Our target was a bacterial RNA polymerase sigma-70 region 2 domain-containing protein.

Its sequence: MRRSYGSIAQRYPKISLSEEGFLILEAQNGSKKSRDELILRHISFLAFRIRRIIFPSLVQRFGDDLLGEVILIVYKKIESYDLNYRDKQGNPHPVKFMSYIWKRIDGFIIDSLKKEMREPASYKDIEDVAQMCAKTTKDIRKVRKI

The starting minibinder: MREEIEDAILILFFIHVQLDYLYSFARQHLHGERGERIERILEELRETFDEKSEEVIKELNKILEEIEEEQ

The two are predicted to dock like this:
Amino acid sequence: MRRSYGSIAQRYPKISLSEEGFLILEAQNGSKKSRDELILRHISFLAFRIRRIIFPSLVQRFGDDLLGEVILIVYKKIESYDLNYRDKQGNPHPVKFMSYIWKRIDGFIIDSLKKEMREPASYKDIEDVAQMCAKTTKDIRKVRKI
Amino acid sequence: MREEIEDAILILFFIHVQLDYLYSFARQHLHGERGERIERILEELRETFDEKSEEVIKELNKILEEIEEEQ
Repeated sequence: MRRSYGSIAQRYPKISLSEEGFLILEAQNGSKKSRDELILRHISFLAFRIRRIIFPSLVQRFGDDLLGEVILIVYKKIESYDLNYRDKQGNPHPVKFMSYIWKRIDGFIIDSLKKEMREPASYKDIEDVAQMCAKTTKDIRKVRKI
Repeated sequence: MREEIEDAILILFFIHVQLDYLYSFARQHLHGERGERIERILEELRETFDEKSEEVIKELNKILEEIEEEQ
């Protein structure tokens, strides 16, 4: 996983909730520039969630692929974001973008971890699961498939 | 050291996200006088945290700048 995501985030000064909403609106209307800006503003946070949830040895092998999948979810959430979000009384209640999506992001990361732990498809995958669960299963290499 | 400070800023951001989520949950789903009381408490907590965390983030950014100058 890249160590320089923090330097990417430093390029983007803090923006207000209304400025974030404008970026989302532009992205919903087809602006790839605004869509990509939303991703870059959050990429260090997305990587951080992966590092906090996924065991370190798997992050090294798997983290970049998982980050790519998380980014695709964020793209879909940009399109579905409700810019007219309202509370139970019907009053406008704008919500920070990441507050809207963070549970979906964490849930996906957790599900991806569970999939890797339950469905090793090769000897390498078996070694990854062994590292997650125990330190003593080095003999798993004996069952390696091609 | 740089990575630990950057992580601290990200932790503060995530706490803010979770407080915002809780406040939104109360506004959407909690009804009656208890719901309104919880809503007010969460709004105050979120606002206080935002103010204090911004102060902490400013100091953390100064530390990051000092590290860069020291090379």

All the structures and effects here came from computation, and none was measured in an experiment.

We began with the binder mutation N61→R, which was expected to strengthen the complex with the target. N61, on the binder's second helix, had made no lasting contact, and the longer arginine just grazed the target's Q10. So light a touch hardly explained the gain, but this mutant became the current lead.

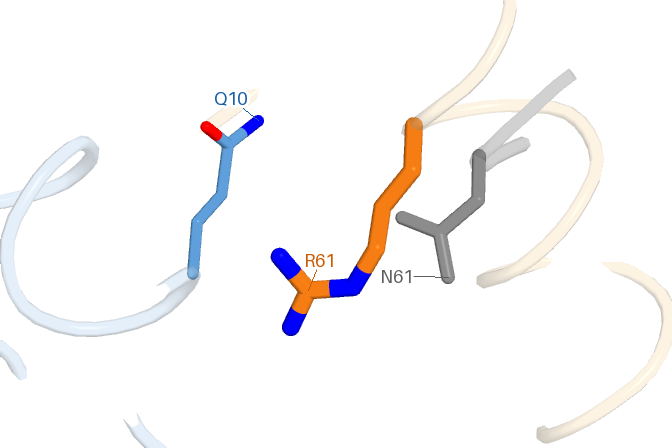
N61→R near the target's Q10, with the old side chain in gray, the new one in orange and target residues in blue, as in all the close-ups. In every panel, a dashed line is a polar contact in that particular model; the text goes by what most predictions agree on, which may be fewer bonds.

The F13→I mutant showed poorer predicted binding. On the binder's first helix, F13 had rested against the target's F45 and M98, whereas isoleucine reached only M98. The binder's D7 also came away from the target's F48, and its L10 from F45. A shorter, branched side chain apparently could not fill the space as the ring had, and we kept F13.

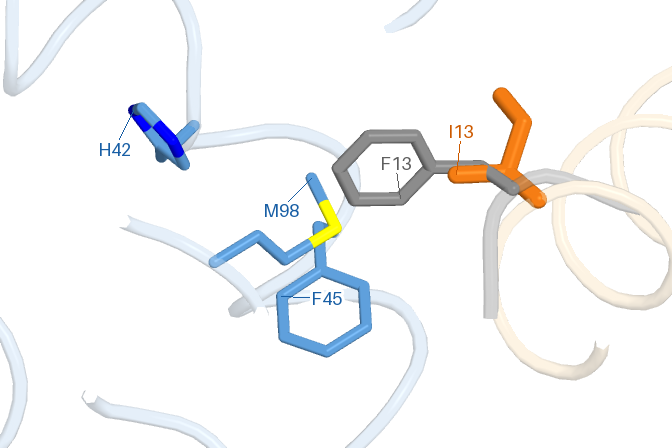
F13→I, with the target's H42, F45 and M98.

Relative to the current lead, D7→S was predicted to bind far worse. Near the start of the first helix, D7 had leaned on the target's F48 and formed a salt bridge with its R51. Serine, small and uncharged, did neither. That suggested an important role for a negative charge within reach of R51, and the aspartate stayed.

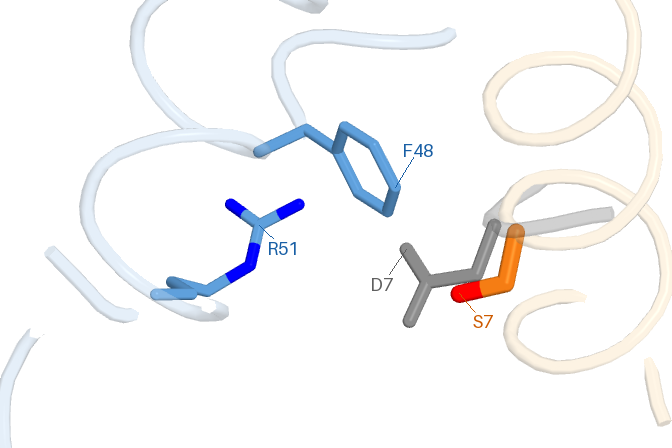
D7→S, with the target's F48 and R51.

After H16→E, the binder was predicted to hold the target more tightly than the current lead did. The first-helix histidine had simply lain against the target's K96, while glutamate formed salt bridges with both K96 and K14. The binder's D50 paired with K96 too, although its E54 lost K14. An acid seemed well suited to these lysines, and E16 was carried forward.

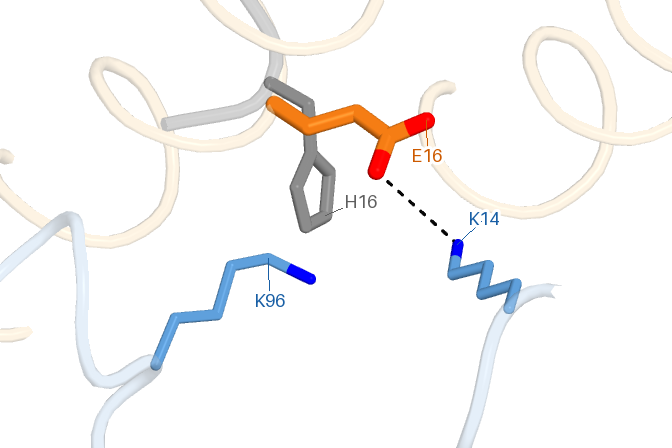
H16→E, with the target's K14 and K96.

Next came I11→E with S24→L, both in the first helix, and the pair was expected to strengthen the complex. Glutamate preserved the isoleucine's contact with the target's F48 and added a salt bridge to R52. Leucine gave up the serine's hydrogen bond to the target's H93 and settled against P94, V95 and Y100, a surface that should welcome a nonpolar side chain. Either mutation could have supplied the gain, and both entered the current lead.

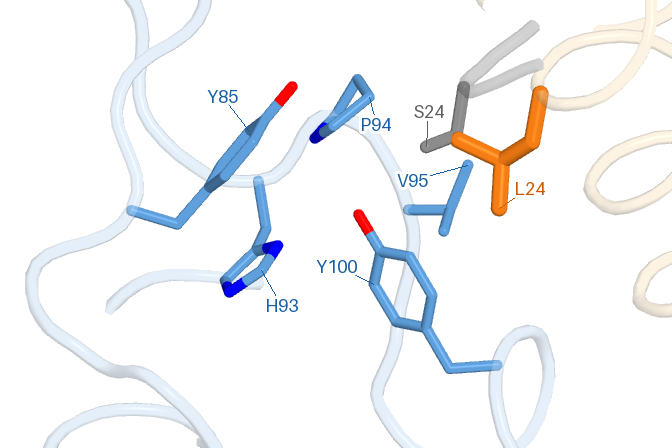
S24→L, with the target's Y85, H93, P94, V95 and Y100.

The R46→Q mutant showed much poorer binding in the prediction. In the current lead, R46 reached from the second helix to hydrogen-bond with the backbone of the target's P94. Glutamine found no stable partner, and the binder's E16 lost its salt bridge to the target's K96. Arginine's length and its ability to donate hydrogen bonds may have secured this target loop, so we retained it.

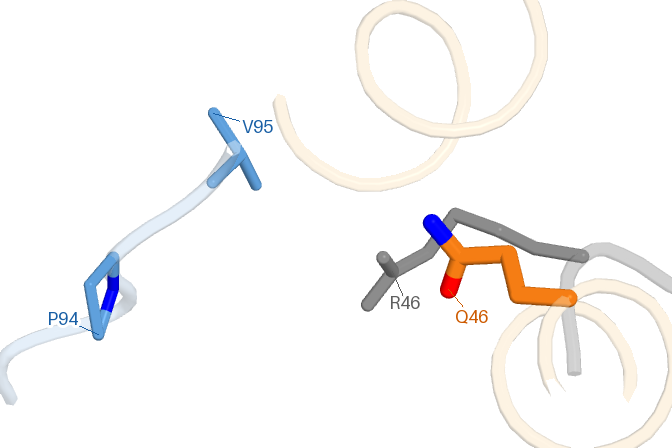
R46→Q, with the target's P94 and V95.

Compared with the current lead, F13→E was expected to bind far worse. The phenylalanine had by now been nestling among the target's F45, K96 and M98, and glutamate only brushed F45. New hydrogen bonds elsewhere did not compensate. Putting a charge into a largely nonpolar spot was presumably costly, even with a lysine nearby, and the mutation was dropped.

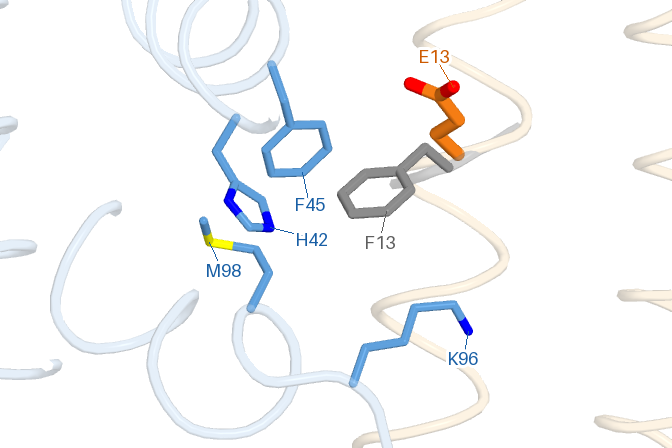
F13→E, with the target's H42, F45, K96 and M98.

With L45→I, the binder's modelled grip was about as tight as that of the current lead. Neither side chain at this second-helix position engaged the target. That was consistent with a conservative swap away from the interface, and we stayed with leucine.

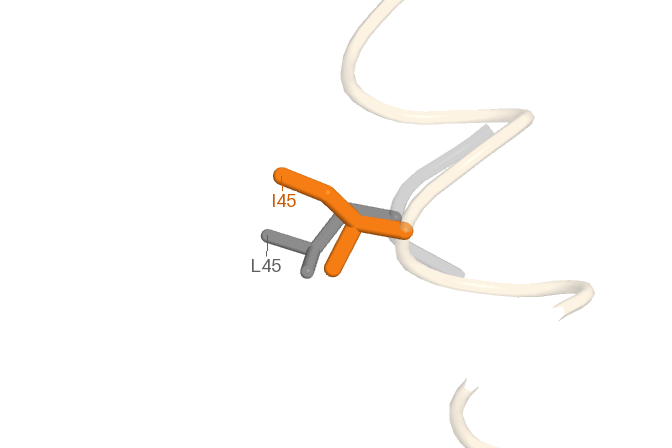
L45→I, with no target residue close enough to be drawn.

R27→K was expected to leave the complex essentially unchanged. Late in the first helix, R27 had formed a salt bridge with the target's D87 and touched P94, and lysine did both as well. Either long, positive side chain seemed adequate here, and the current lead kept its arginine.

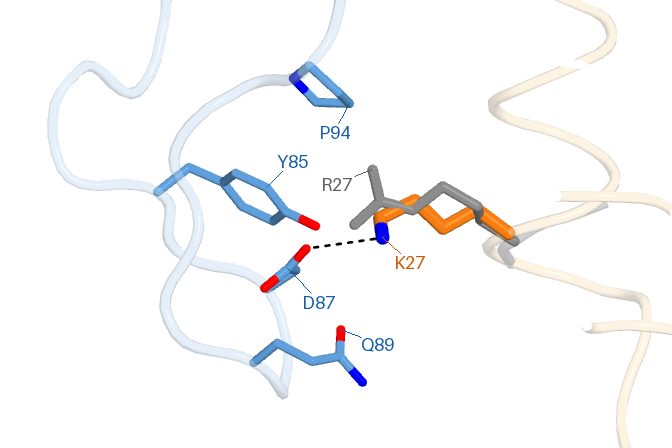
R27→K, with the target's Y85, D87, Q89 and P94.

The double mutant carrying L10→I and F13→R showed far poorer predicted binding. At position 10 in the first helix, isoleucine met the same target residues as leucine had, namely S44, F45 and F48. Arginine, however, abandoned the ring's contacts with F45, K96 and M98 and brought its positive charge close to the target's K14. Lost packing and repulsion made F13→R the likelier cause, though this mutant alone could not establish that. Neither mutation was kept.

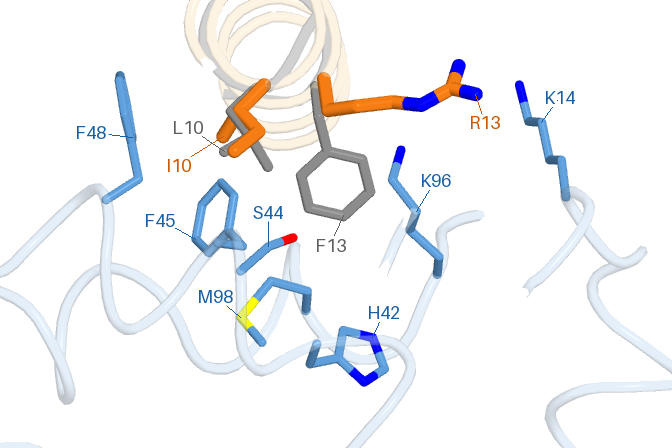
L10→I and F13→R, with the target's K14, H42, S44, F45, F48, K96 and M98.

Relative to the current lead, R46→H was predicted to bind worse. Histidine lost the arginine's hydrogen bond to the backbone of the target's P94 and made no regular contact in its place. Like glutamine, it was perhaps too short to span the gap, although the penalty was milder. R46 remained.

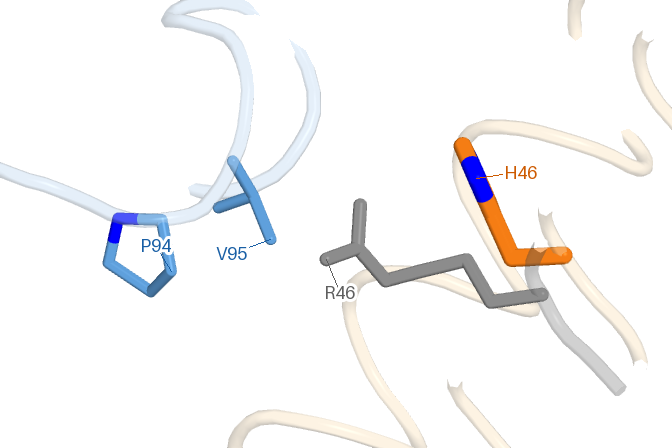
R46→H, with the target's P94 and V95.

After R46→Y, the binder was predicted to hold on much more loosely than the current lead. Tyrosine did reach the target, but it hydrogen-bonded to K96 instead of the P94 backbone. Meanwhile the binder's D20 lost a salt bridge to K96, and its Y23 slipped off P94. Each replacement at position 46 had now broken the same backbone bond, which suggested that this particular link mattered more than simply touching the target. We again kept arginine.

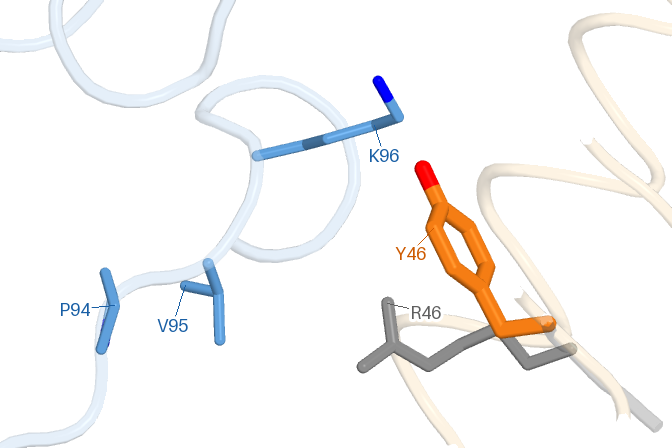
R46→Y, with the target's P94, V95 and K96.

Together, D7→Q and F14→L were expected to weaken the complex. Glutamine lost the aspartate's salt bridge to the target's R51 and only skimmed F48. Further along the first helix, leucine maintained the phenylalanine's contacts with the target's F45, R49 and W102, and added F48. The missing charge at position 7 echoed the serine mutant, but a cost from shrinking F14 could not be excluded. Both mutations were set aside.

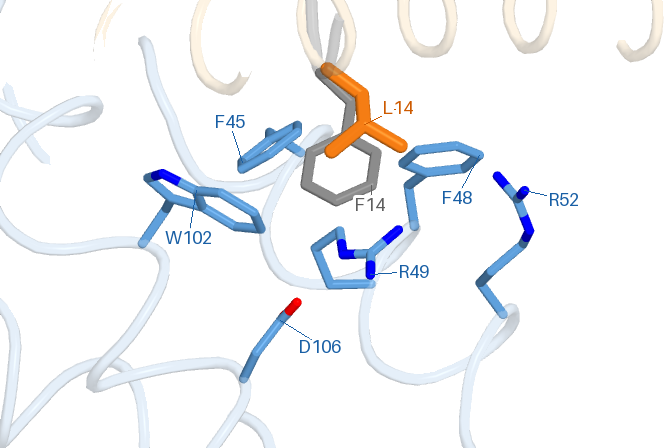
F14→L, with the target's F45, F48, R49, R52, W102 and D106.

The mutant combining F13→K and L64→I showed much poorer computed binding. Lysine still lay against the target's F45 but let go of K96 and M98. On the second helix, isoleucine lost the contact that L64 had made with the target's Q10. Another charge at position 13 was a plausible liability, though both mutations removed contacts and either could have contributed. The current lead stood.

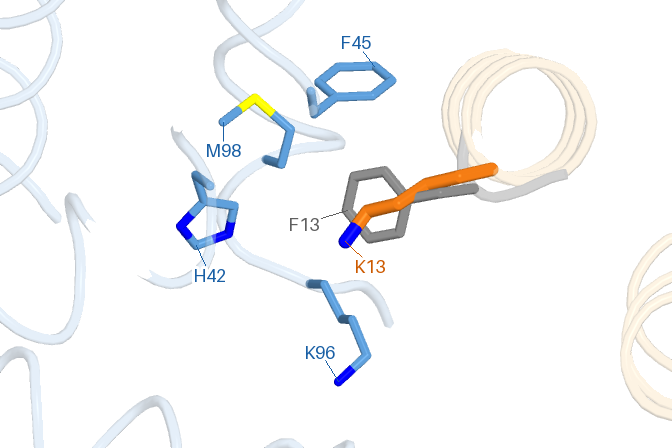
F13→K, with the target's H42, F45, K96 and M98.

Against the current lead, the mutant with V17→Y and Q28→K was predicted to bind better. In the middle of the first helix, valine had touched the target's M98, S99 and W102. Tyrosine kept those, extended to F45 and made a hydrogen bond with W102 involving the backbone. Position 28, at the end of that helix, stayed clear of the target with either side chain.

Interestingly, the binder's F13 now lost its contacts with the target's F45, K96 and M98, as though tyrosine had taken over the job of filling this hydrophobic area. That pointed to Y17 as the source of the gain without isolating it, and both mutations were carried forward.

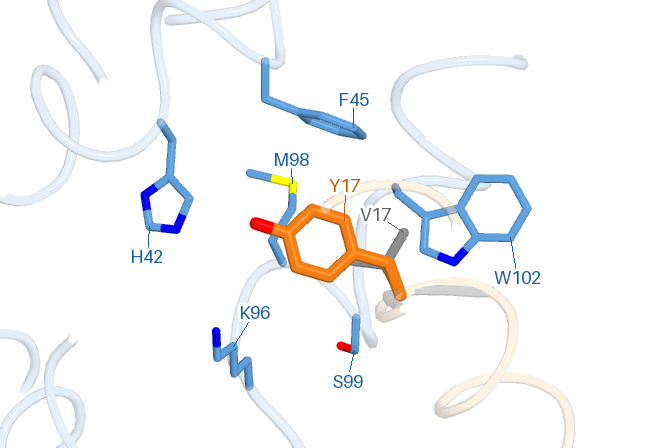
V17→Y, with the target's H42, F45, K96, M98, S99 and W102.

After L10→I on its own, the binder was predicted to hold on about as tightly as the current lead. Isoleucine again covered the target's S44, F45 and F48, so this patch seemed to accept either aliphatic shape. The result also supported blaming F13→R for the earlier double mutant's decline, although the surrounding sequence had since changed. We kept L10.

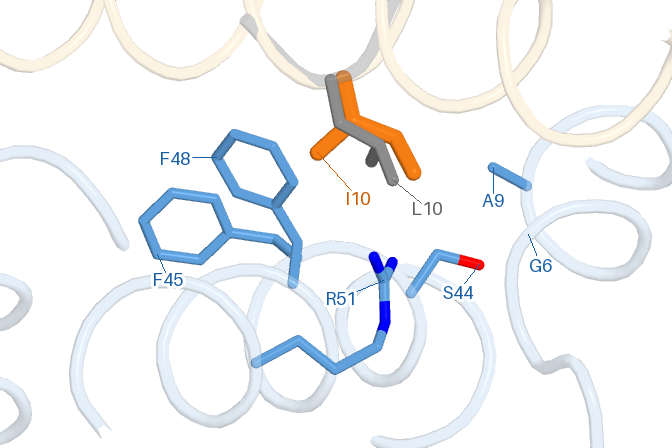
L10→I, with the target's G6, A9, S44, F45, F48 and R51.

E11→I with Y17→V, which restored the starting residues at both positions, was expected to weaken the complex. Isoleucine still touched the target's F48 but could not form the salt bridge to R52, and valine retained only W102 from the tyrosine's contacts. The binder's F13 returned to the target's F45, K96 and M98, evidently without making up the difference. This supported E11 and Y17 as a pair, without telling us their separate shares, and both stayed.

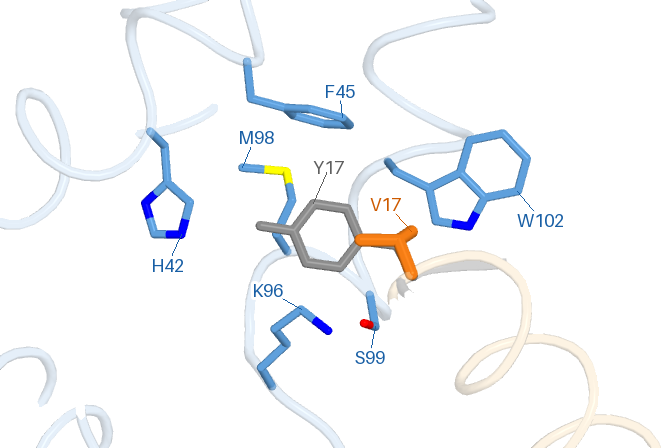
Y17→V, with the target's H42, F45, K96, M98, S99 and W102.

The best design overall was therefore the one carrying I11→E, H16→E, V17→Y, S24→L, Q28→K and N61→R. It was predicted to bind far better than the starting design, and its interface was modelled with confidence.

Its sequence: MREEIEDAILELFFIEYQLDYLYLFARKHLHGERGERIERILEELRETFDEKSEEVIKELRKILEEIEEEQ

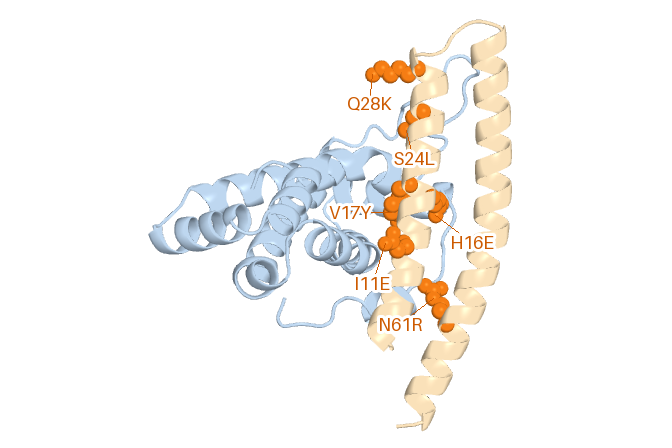
The whole final complex, with the target in pale blue, the binder in pale orange and the side chains that differ from the start as orange spheres.

So what did this target want from a binder? The predictions favored a first helix that laid nonpolar and aromatic side chains over the target's F45, F48, M98 and W102. That meant leucine or isoleucine at binder position 10, with F14, Y17 and Y21 following along the helix, and L24 against the target's V95 and Y100. Phenylalanine fared best at position 13, though its replacements were all tried before Y17 arrived and its own contacts disappeared.

Around that core, the predictions favored acids facing the target's basic residues: D7 for R51, E11 for R52 and E16 for K96. The evidence was most direct for D7 and E16, which were each tested alone. The binder's D20 and Y21 supplied hydrogen bonds to the target's S99 and K103, though neither was varied, and either arginine or lysine at position 27 paired with the target's D87. From the second helix, the preference was for R46 bonded to the target's P94 backbone, and for R61, which ended up hydrogen-bonded to the target's Q10 with L64 alongside.

The changes to avoid, by these predictions, were removing the negative charge at binder position 7, putting a charged or smaller side chain at 13, and replacing the arginine at 46, even with a residue that made a hydrogen bond of its own.